Student: A tyrosine marks one end of a largely hydrophobic, helical site on our target, a bacterial phasin domain-containing protein. We begin with a 63-residue minibinder.

Target sequence: MTTTKTQTAIPTFPKFDPEALVALHRANLETWFQAQKILFDYVQTLTRRQAELVNELFARAESFLKGADAKKQPQAYVEEAKQAIEKAMAEAKEAVDLGLKAQAEVVDLFVKRAAANLDEVKKFAA

Starting binder: DAELAEEALEAVDDGDEEAFKRTFRELFERNGGEGNPFWFEIVAKMFYFTFKQVRKLFRRKRQ

Computed backbone of the complex, before any changes:
């Protein structure tokens, strides 16, 4: 607590310290870039998973059709379609869950920045 | 669920993104998906684009 003796100073109006204001703005800007990185990483993850899903669905369809020139029974087509749907829905659920996680991380980042900003302002008001 | 999936794929073939999203939403919710309107919209659009591209690749491969 080497700098907490502000209680003995003039207690009326918050001090206008230009260096402290610049530091506060710099911290806010850094928080903005951190949030953008979280969202960018999410987009990159989604893109990779979608490419993997496309490759898997394409390979399944090609393997299924390659076995015969559509000579398979109707029940086999239904089963293959069902498995593809289940895979797609699992990926869709994961994508939504990852988006909610990214959103929560960004919200937490801004909440912590707001708390730090408030604490800094309180030091000036003391 | 197979009926909804076929309807969704028909919407992709017709180029009707709104019909796809409605059908995809119902299928998603029936499979235990919890709806967040914002994130669901993004994910649904991503899947619509993905299925559209896959259908294009099938047509090109047959040529």
């Amino acid at each position: 607590m080497t700098t907490t003796k502000t209680q003995t100073a003039i207690p009326t109006f918050p001090k206008f310290d230009p260096e402290a204001l610049v530091a506060l703005h710099r911290a806010n800007l850094e928080t903005w870039f951190q949030a953008q990185k979280i969202l960018f990483d999410y987009v990159q993850t989604l893109t990779r998973r979608q490419a993997e899903l496309v490759n898997e669905l394409f390979a399944r369809a090609e393997s299924f059709l390659k076995g015969a020139d559509a000579k398979k029974q109707p029940q086999a087509y239904v089963e293959e379609a069902k498995q593809a749907i289940e895979k797609a829905m699992a990926e869709a659920k994961e994508a939504v869950d990852l988006g909610l996680k990214a959103q929560a991380e960004v919200v937490d980042l801004f909440v912590k920045r707001a708390a730090a900003n408030l604490d800094e302002v309180k030091k000036f008001a003391a | 669920d197979a009926e909804l999936a076929e309807e969704a794929l028909e919407a992709v073939d017709d180029g009707d993104e709104e019909a796809f999203k409605r059908t995809f939403r119902e299928l998603f919710e029936r499979n235990g998906g919890e709806g967040n309107p914002f994130w669901f919209e993004i994910v649904a659009k991503m899947f619509y684009f993905t299925f559209k591209q896959v259908r294009k690749l099938f047509r090109r491969k047959r040529q």

How do they meet?

Tutor: Every structure and outcome here is computed, and none comes from an experiment. The binder's third helix lies along the site, with W39 beside that tyrosine, the target's Y42, and F47 among the target's Q50, L53, A88, E91 and A92. Its first two helices cover target residues from I85 to V96. Each step changes the binder and is compared with the parent sequence, the best so far.

Student: What does E34K+V54I+K61L do?

Tutor: It is predicted to be neutral, so the parent sequence stays. Binder I54 keeps its contact with the target's V54 and reaches the target's F58, but L61 gives up lysine's salt bridge to the target's E62. Gain and loss may cancel. Loop position 34 only grazes the target with either charge.

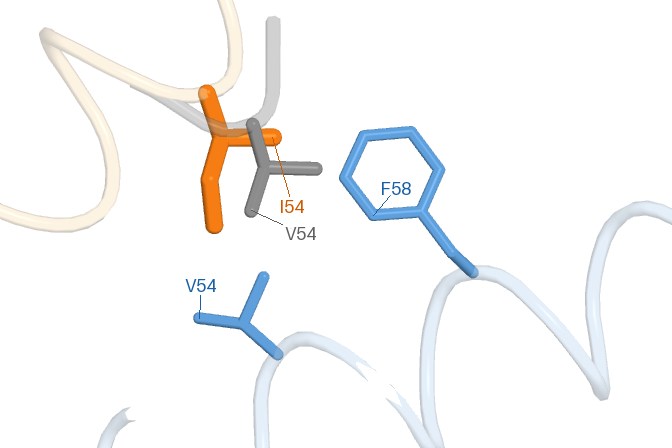
V54I beside the target's V54 and F58, with the old side chain gray, the new one orange and target residues blue. The close-ups each come from a single predicted structure, whose polar contacts are dashed; the text counts only contacts that most of the models share.

Student: And W39L+V43M+F58W?

Tutor: That ranks far lower, with no reliable binding pose. In the parent sequence, W39 rests against the target's Y42, G99 and L100 and hydrogen-bonds to Q103, which a leucine side chain cannot do. Binder V43 sits against the target's A92, A95 and V96, where methionine may be too long. Tryptophan also enlarges position 58, so the blame cannot be divided.

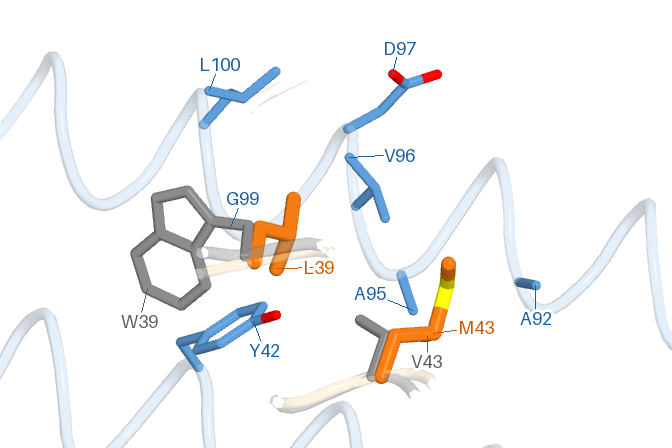
W39L+V43M laid onto the parent sequence's pose, near the target's Y42, A92, A95, V96 and L100.

Student: How does E6V+F58V fare?

Tutor: It is predicted to bind far better and becomes the parent sequence. Glutamate at position 6 has no lasting contact, whereas valine meets the target's Y77 and V78. Shrinking binder position 58 shifts its contact from the target's A61 to the target's F58. Binder L9, F28 and F51 also gain contacts, so the helices may settle more closely, through either change or both.

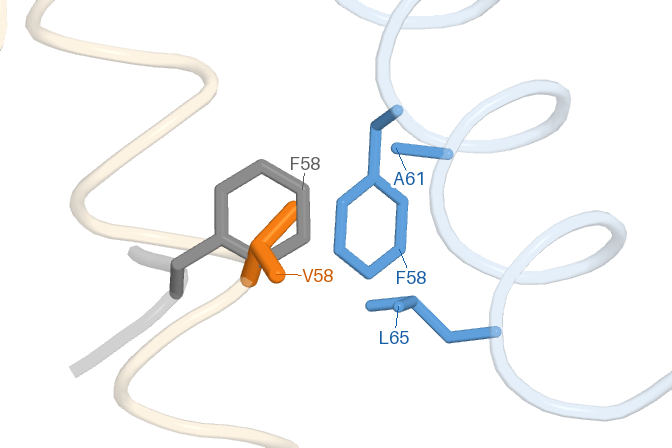
F58V with the target's F58, A61 and L65.

Student: What about A5V+V58I+R60K+R62L?

Tutor: This ranks lower. Binder V5 reaches the target's A81 and K82 as well as I85, and I58 adds the target's A61. Position 60 stays unengaged, and 62 loses a faint touch on the target's L65. Meanwhile, binder L9 leaves the target's I85 and F28 leaves V96, so added bulk may disturb packing elsewhere.

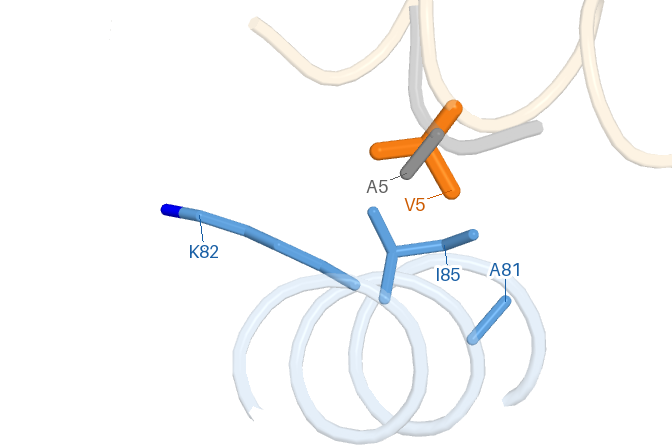
A5V against the target's A81, K82 and I85.

Student: What happens with V6E+F24Y+N36D+R62P?

Tutor: The set is predicted to be strongly deleterious, and no dependable pose emerges. It undoes the valine at 6, adds a hydroxyl where binder F24 meets the target's M89 and A92, and puts a charge beside the target's L100. Polar groups could be costly on these nonpolar surfaces, though they are not separated from each other or from the proline.

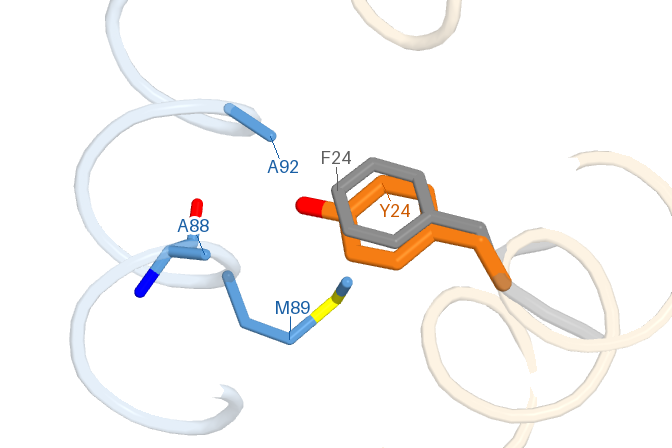
F24Y laid onto the parent sequence's pose, beside the target's A88, M89 and A92.

Student: And A5K+F28H+F40N+F47G?

Tutor: It falls far below the parent sequence, with no trustworthy pose. Binder F28 normally covers the target's M89, A92, K93 and V96, and F47 fills the space between L53 and A88. Histidine is more polar, while glycine removes the side chain and weakens helices. With F40 also replaced and lysine placed by the target's I85, the likely cause is a broad loss of hydrophobic surface.

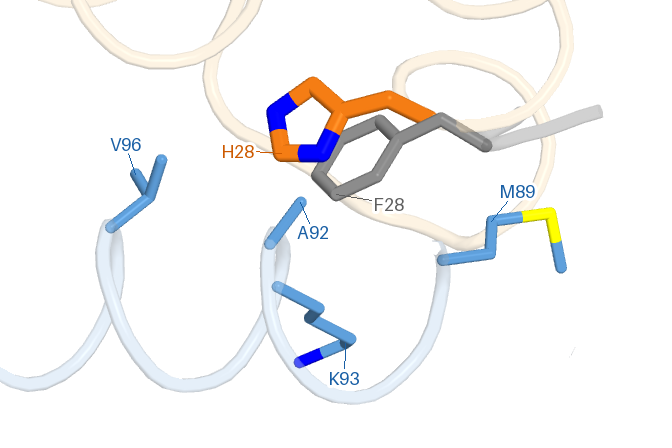
F28H with the target's M89, A92, K93 and V96.

Student: What does A5V+N36Y give?

Tutor: A design predicted to bind much worse. Binder V5 again meets the target's A81, K82 and I85, and loop residue Y36 reaches V96 as well as L100. Yet binder L9 loses the target's I85, and F28 loses V96. The tyrosine may compete with F28, or the loop may need asparagine's backbone preferences.

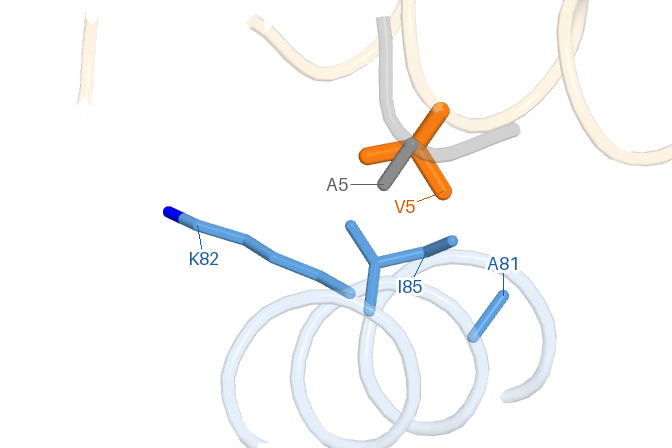
A5V beside the target's A81, K82 and I85.

Student: How about A5N+L9K+L27I+L57N?

Tutor: That ranks much lower. Binder K9 abandons the target's A81 and I85, and I27 keeps M89 but loses I85, as does binder F51. The new asparagines still touch the target's I85 and F58, but offer polar groups to nonpolar partners. Poorer cover of I85 is a plausible explanation.

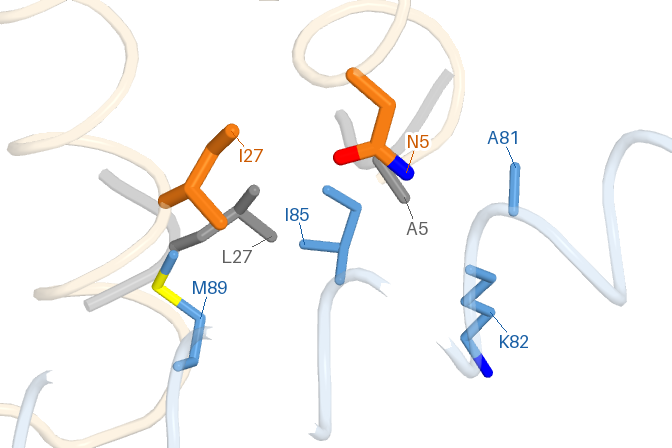
A5N+L27I near the target's A81, K82, I85 and M89.

Student: And A5V+N36Y+M46A?

Tutor: The predicted effect is heavily deleterious. Binder V5 packs as before, Y36 touches only the target's L100, and L9 again loses I85. Alanine at 46 hardly reaches the target's Q50, although binder T50 gains L53. Since A5V+N36Y already ranks far lower, this says little about M46.

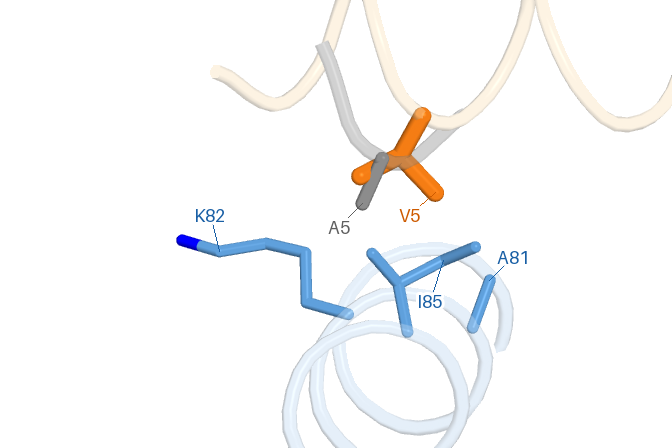
A5V with the target's A81, K82 and I85.

Student: What comes of A2D+A8L+N31V?

Tutor: It ranks higher, and all three changes are carried forward. Binder D2 turns a faint contact into packing on the target's V78 and K82, with a salt bridge to that lysine. Binder L8 settles onto the target's I85, while A5 and L9 draw back. Binder V31 keeps the contact with the target's M89 and the backbone hydrogen bond to K93. The charge pairing and leucine packing are both plausible contributors.

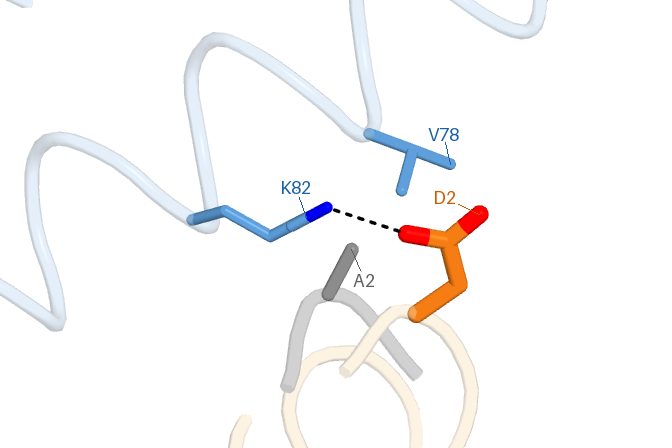
A2D beside the target's V78 and K82.

Student: What about L8E+L27M?

Tutor: Predicted binding is far worse. Binder E8 still lies on the target's I85, and M27 reaches I85 as well as M89. Binder A5, V6 and L9 even gain contacts. I would suspect the cost of pressing a carboxylate against isoleucine, though the methionine may contribute.

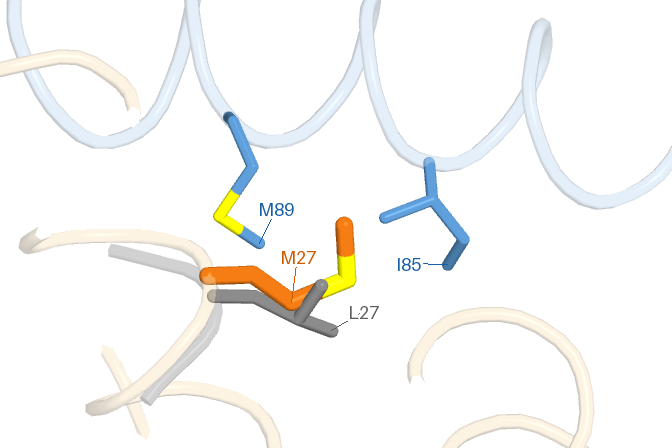
L27M against the target's I85 and M89.

Student: And A5V+V31N+R55F+R62A?

Tutor: It ranks about level, leaving the parent sequence in place. Binder V5 packs on the target's A81, K82 and I85, while N31 keeps M89 but loses the backbone hydrogen bond to K93. Neither F55 nor A62 engages the target. Small gains and losses may balance.

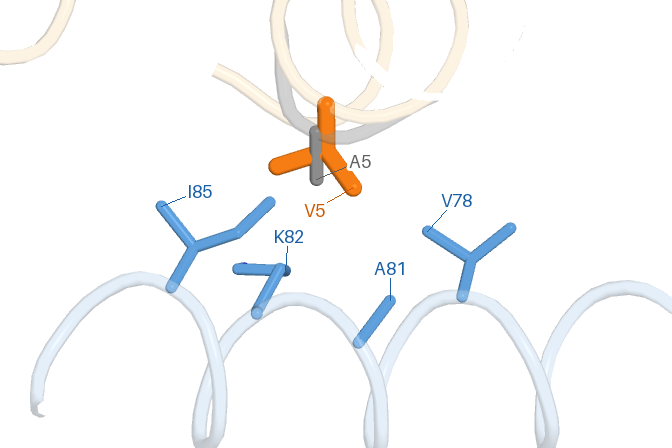
A5V among the target's V78, A81, K82 and I85.

Student: How does A5V+Q53I+L57R+K61L do?

Tutor: It is predicted to be beneficial and becomes the parent sequence. Binder R57 still lies on the target's F58 and adds a hydrogen bond to N55, which suits arginine's long stem and polar tip. Binder L61 trades the salt bridge for packing on the target's E62 and keeps F58. Binder V5 makes its usual contacts, and I53 only brushes the target's V54. A5V appears in steps with mixed outcomes, so it earns no separate credit.

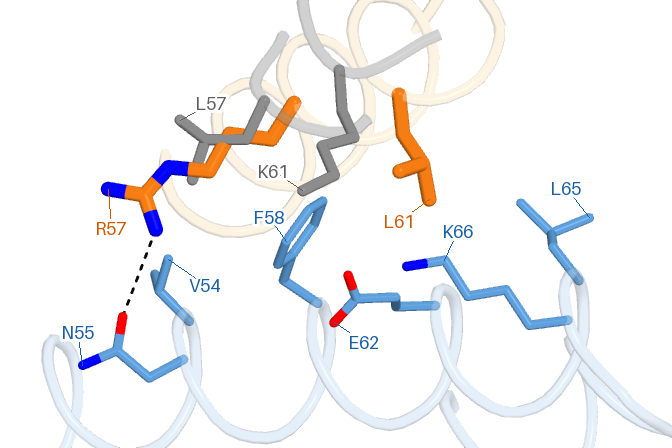
K61L+L57R near the target's N55, F58 and E62.

Student: What does G32Q+F47L do?

Tutor: It ranks far lower. Binder L47 retains the target's A88 and A92 but cannot reach Q50, L53 or E91 as the ring does. Binder Q32 packs on the target's K93, yet L27 loses M89 and F28 loses V96, and new contacts from binder W39, M46 and T50 do not compensate. An underfilled pocket is a likely cause, though replacing a loop glycine could also hurt.

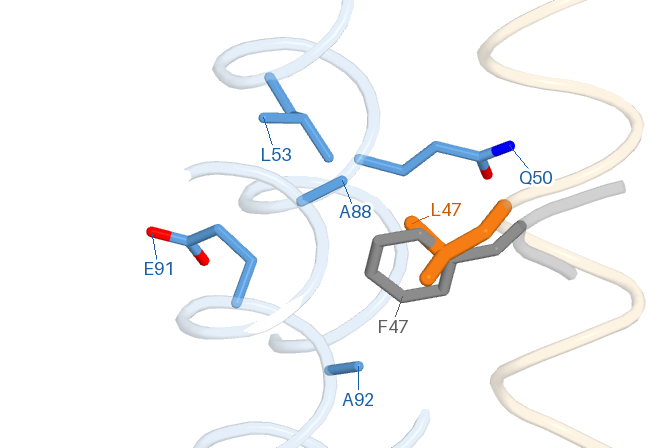
F47L among the target's Q50, L53, A88, E91 and A92.

Student: And L9F+R57K+R62P?

Tutor: That is predicted to be neutral and is not kept. Binder F9 adds the target's A81, while F51 loses I85. Binder K57 stays on the target's F58 without the hydrogen bond to N55, and P62 leaves L65. That hydrogen bond therefore looks dispensable, at least in this combination.

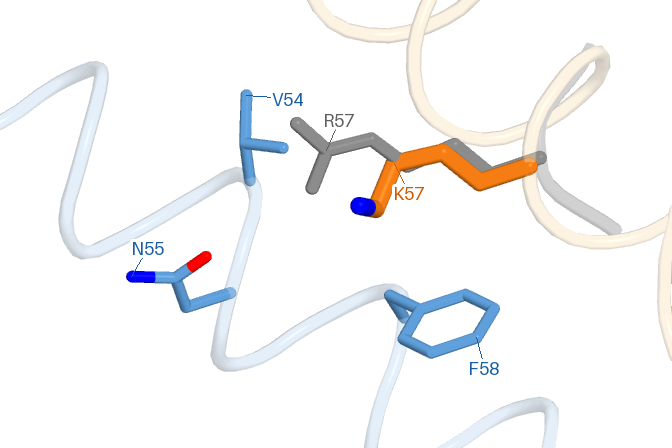
R57K with the target's V54, N55 and F58.

Student: How about G33M+F40Y+R57T?

Tutor: This design is expected to bind much worse. Binder M33 gains the target's K93 and V96, but Y40 loses its light touch on V96, and T57 keeps F58 without bonding to N55. Contacts shift along the third helix, and binder V31 leaves the target's M89. Since the lysine variant tolerates losing the same bond, threonine's short, branched shape, the lost glycine or the added hydroxyl seem likelier causes.

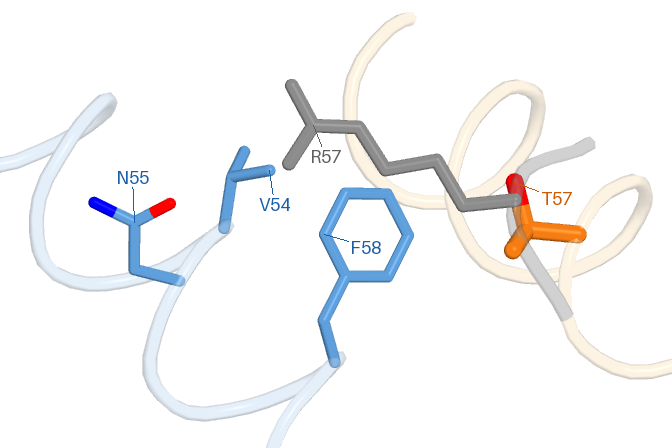
R57T beside the target's V54, N55 and F58.

Student: What happens with W39E+R57I+R62V?

Tutor: It is predicted to be sharply deleterious. Binder E39 keeps the target's G99 and L100 but loses Y42 and Q103, hydrogen bond included. Binder I57 retains the target's F58 without the bond to N55, and V62 stays on L65. Replacing a broad ring with a charge beside leucine is the natural suspect, although position 57 also changes.

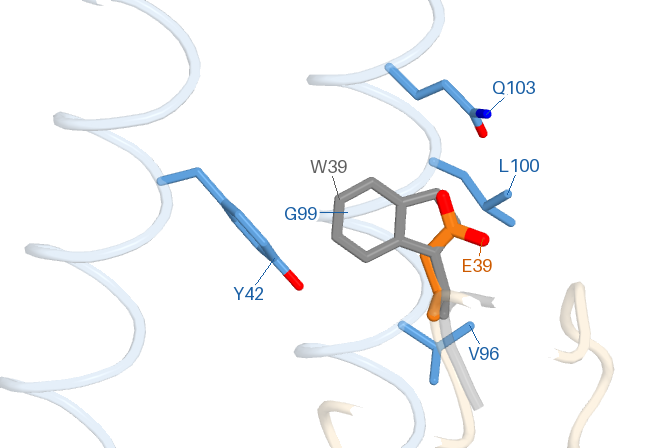
W39E near the target's Y42, G99, L100 and Q103.

Student: And M46E+R62Y?

Tutor: The ranking hardly moves, and the parent sequence stands. Binder E46 keeps the target's L46 but loses Q50, and Y62 takes arginine's place on L65. Binder T50 and I53 gain the target's L53 and V54, respectively. Position 46 may be exposed enough to tolerate a charge.

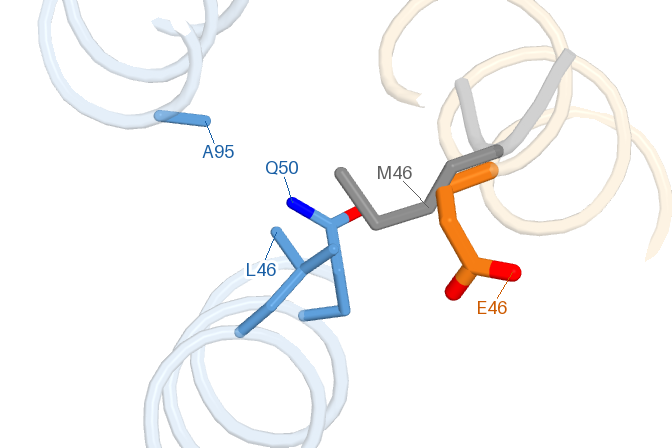
M46E with the target's L46, Q50 and A95.

Student: What does I42T+R62L give?

Tutor: It is predicted to bind better, and both changes are kept. Binder L62 puts a nonpolar side chain on the target's L65, while position 42 has no lasting contact before or after. Binder W39 and F40 gain the target's V96, and T50 gains L53. However, W39 loses packing on the target's Y42 and Q103, and V43 loses A92. R62L also appears in an earlier, lower-ranking step, and the contacts do not clearly explain this gain.

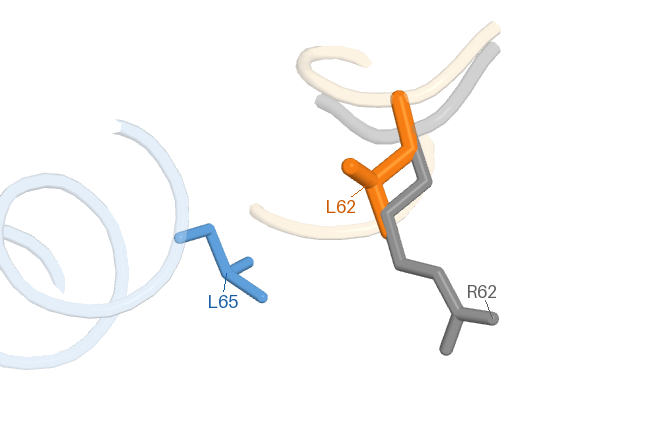
R62L against the target's L65.

Student: Which design ranks highest overall?

Tutor: That last one, which ranks far above the start and has a confidently predicted interface. It carries A2D+A5V+E6V+A8L+N31V+I42T+Q53I+L57R+F58V+K61L+R62L.

Final binder: DDELVVELLEAVDDGDEEAFKRTFRELFERVGGEGNPFWFETVAKMFYFTFKIVRKRVRRLLQ

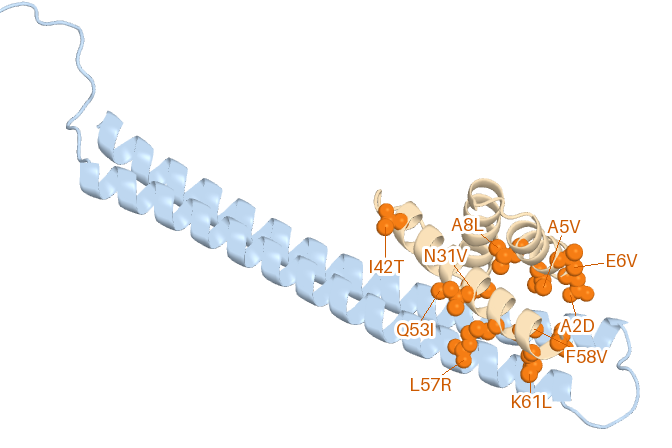
The final complex, with the target pale blue, the binder pale orange and side chains that differ from the start as orange spheres.

Student: So what does this target want from a binder?

Tutor: The predictions favor a long hydrophobic face with aromatic anchors. Binder F47 fills the space among the target's Q50, L53, A88, E91 and A92. Binder W39 covers the target's V96, G99 and L100 and hydrogen-bonds to Q103, while F24 and F28 cover the M89 to V96 stretch. Every step replacing one of these rings ranks far lower, though always with other changes present.

Around them, the favored designs use aliphatic side chains: binder V5, L8 and L9 on the target's I85, V58 and L61 on its F58, and L62 on its L65. Charged residues fit where they have partners, as with binder D2 at the target's K82 and R57 at its N55.

The predictions argue against charged or polar groups facing the target's I85 or L100, against shrinking the anchors and, more tentatively, against bulky replacements at binder loop positions 32, 33 and 36. A new contact is worth little if it unsettles the packing already there.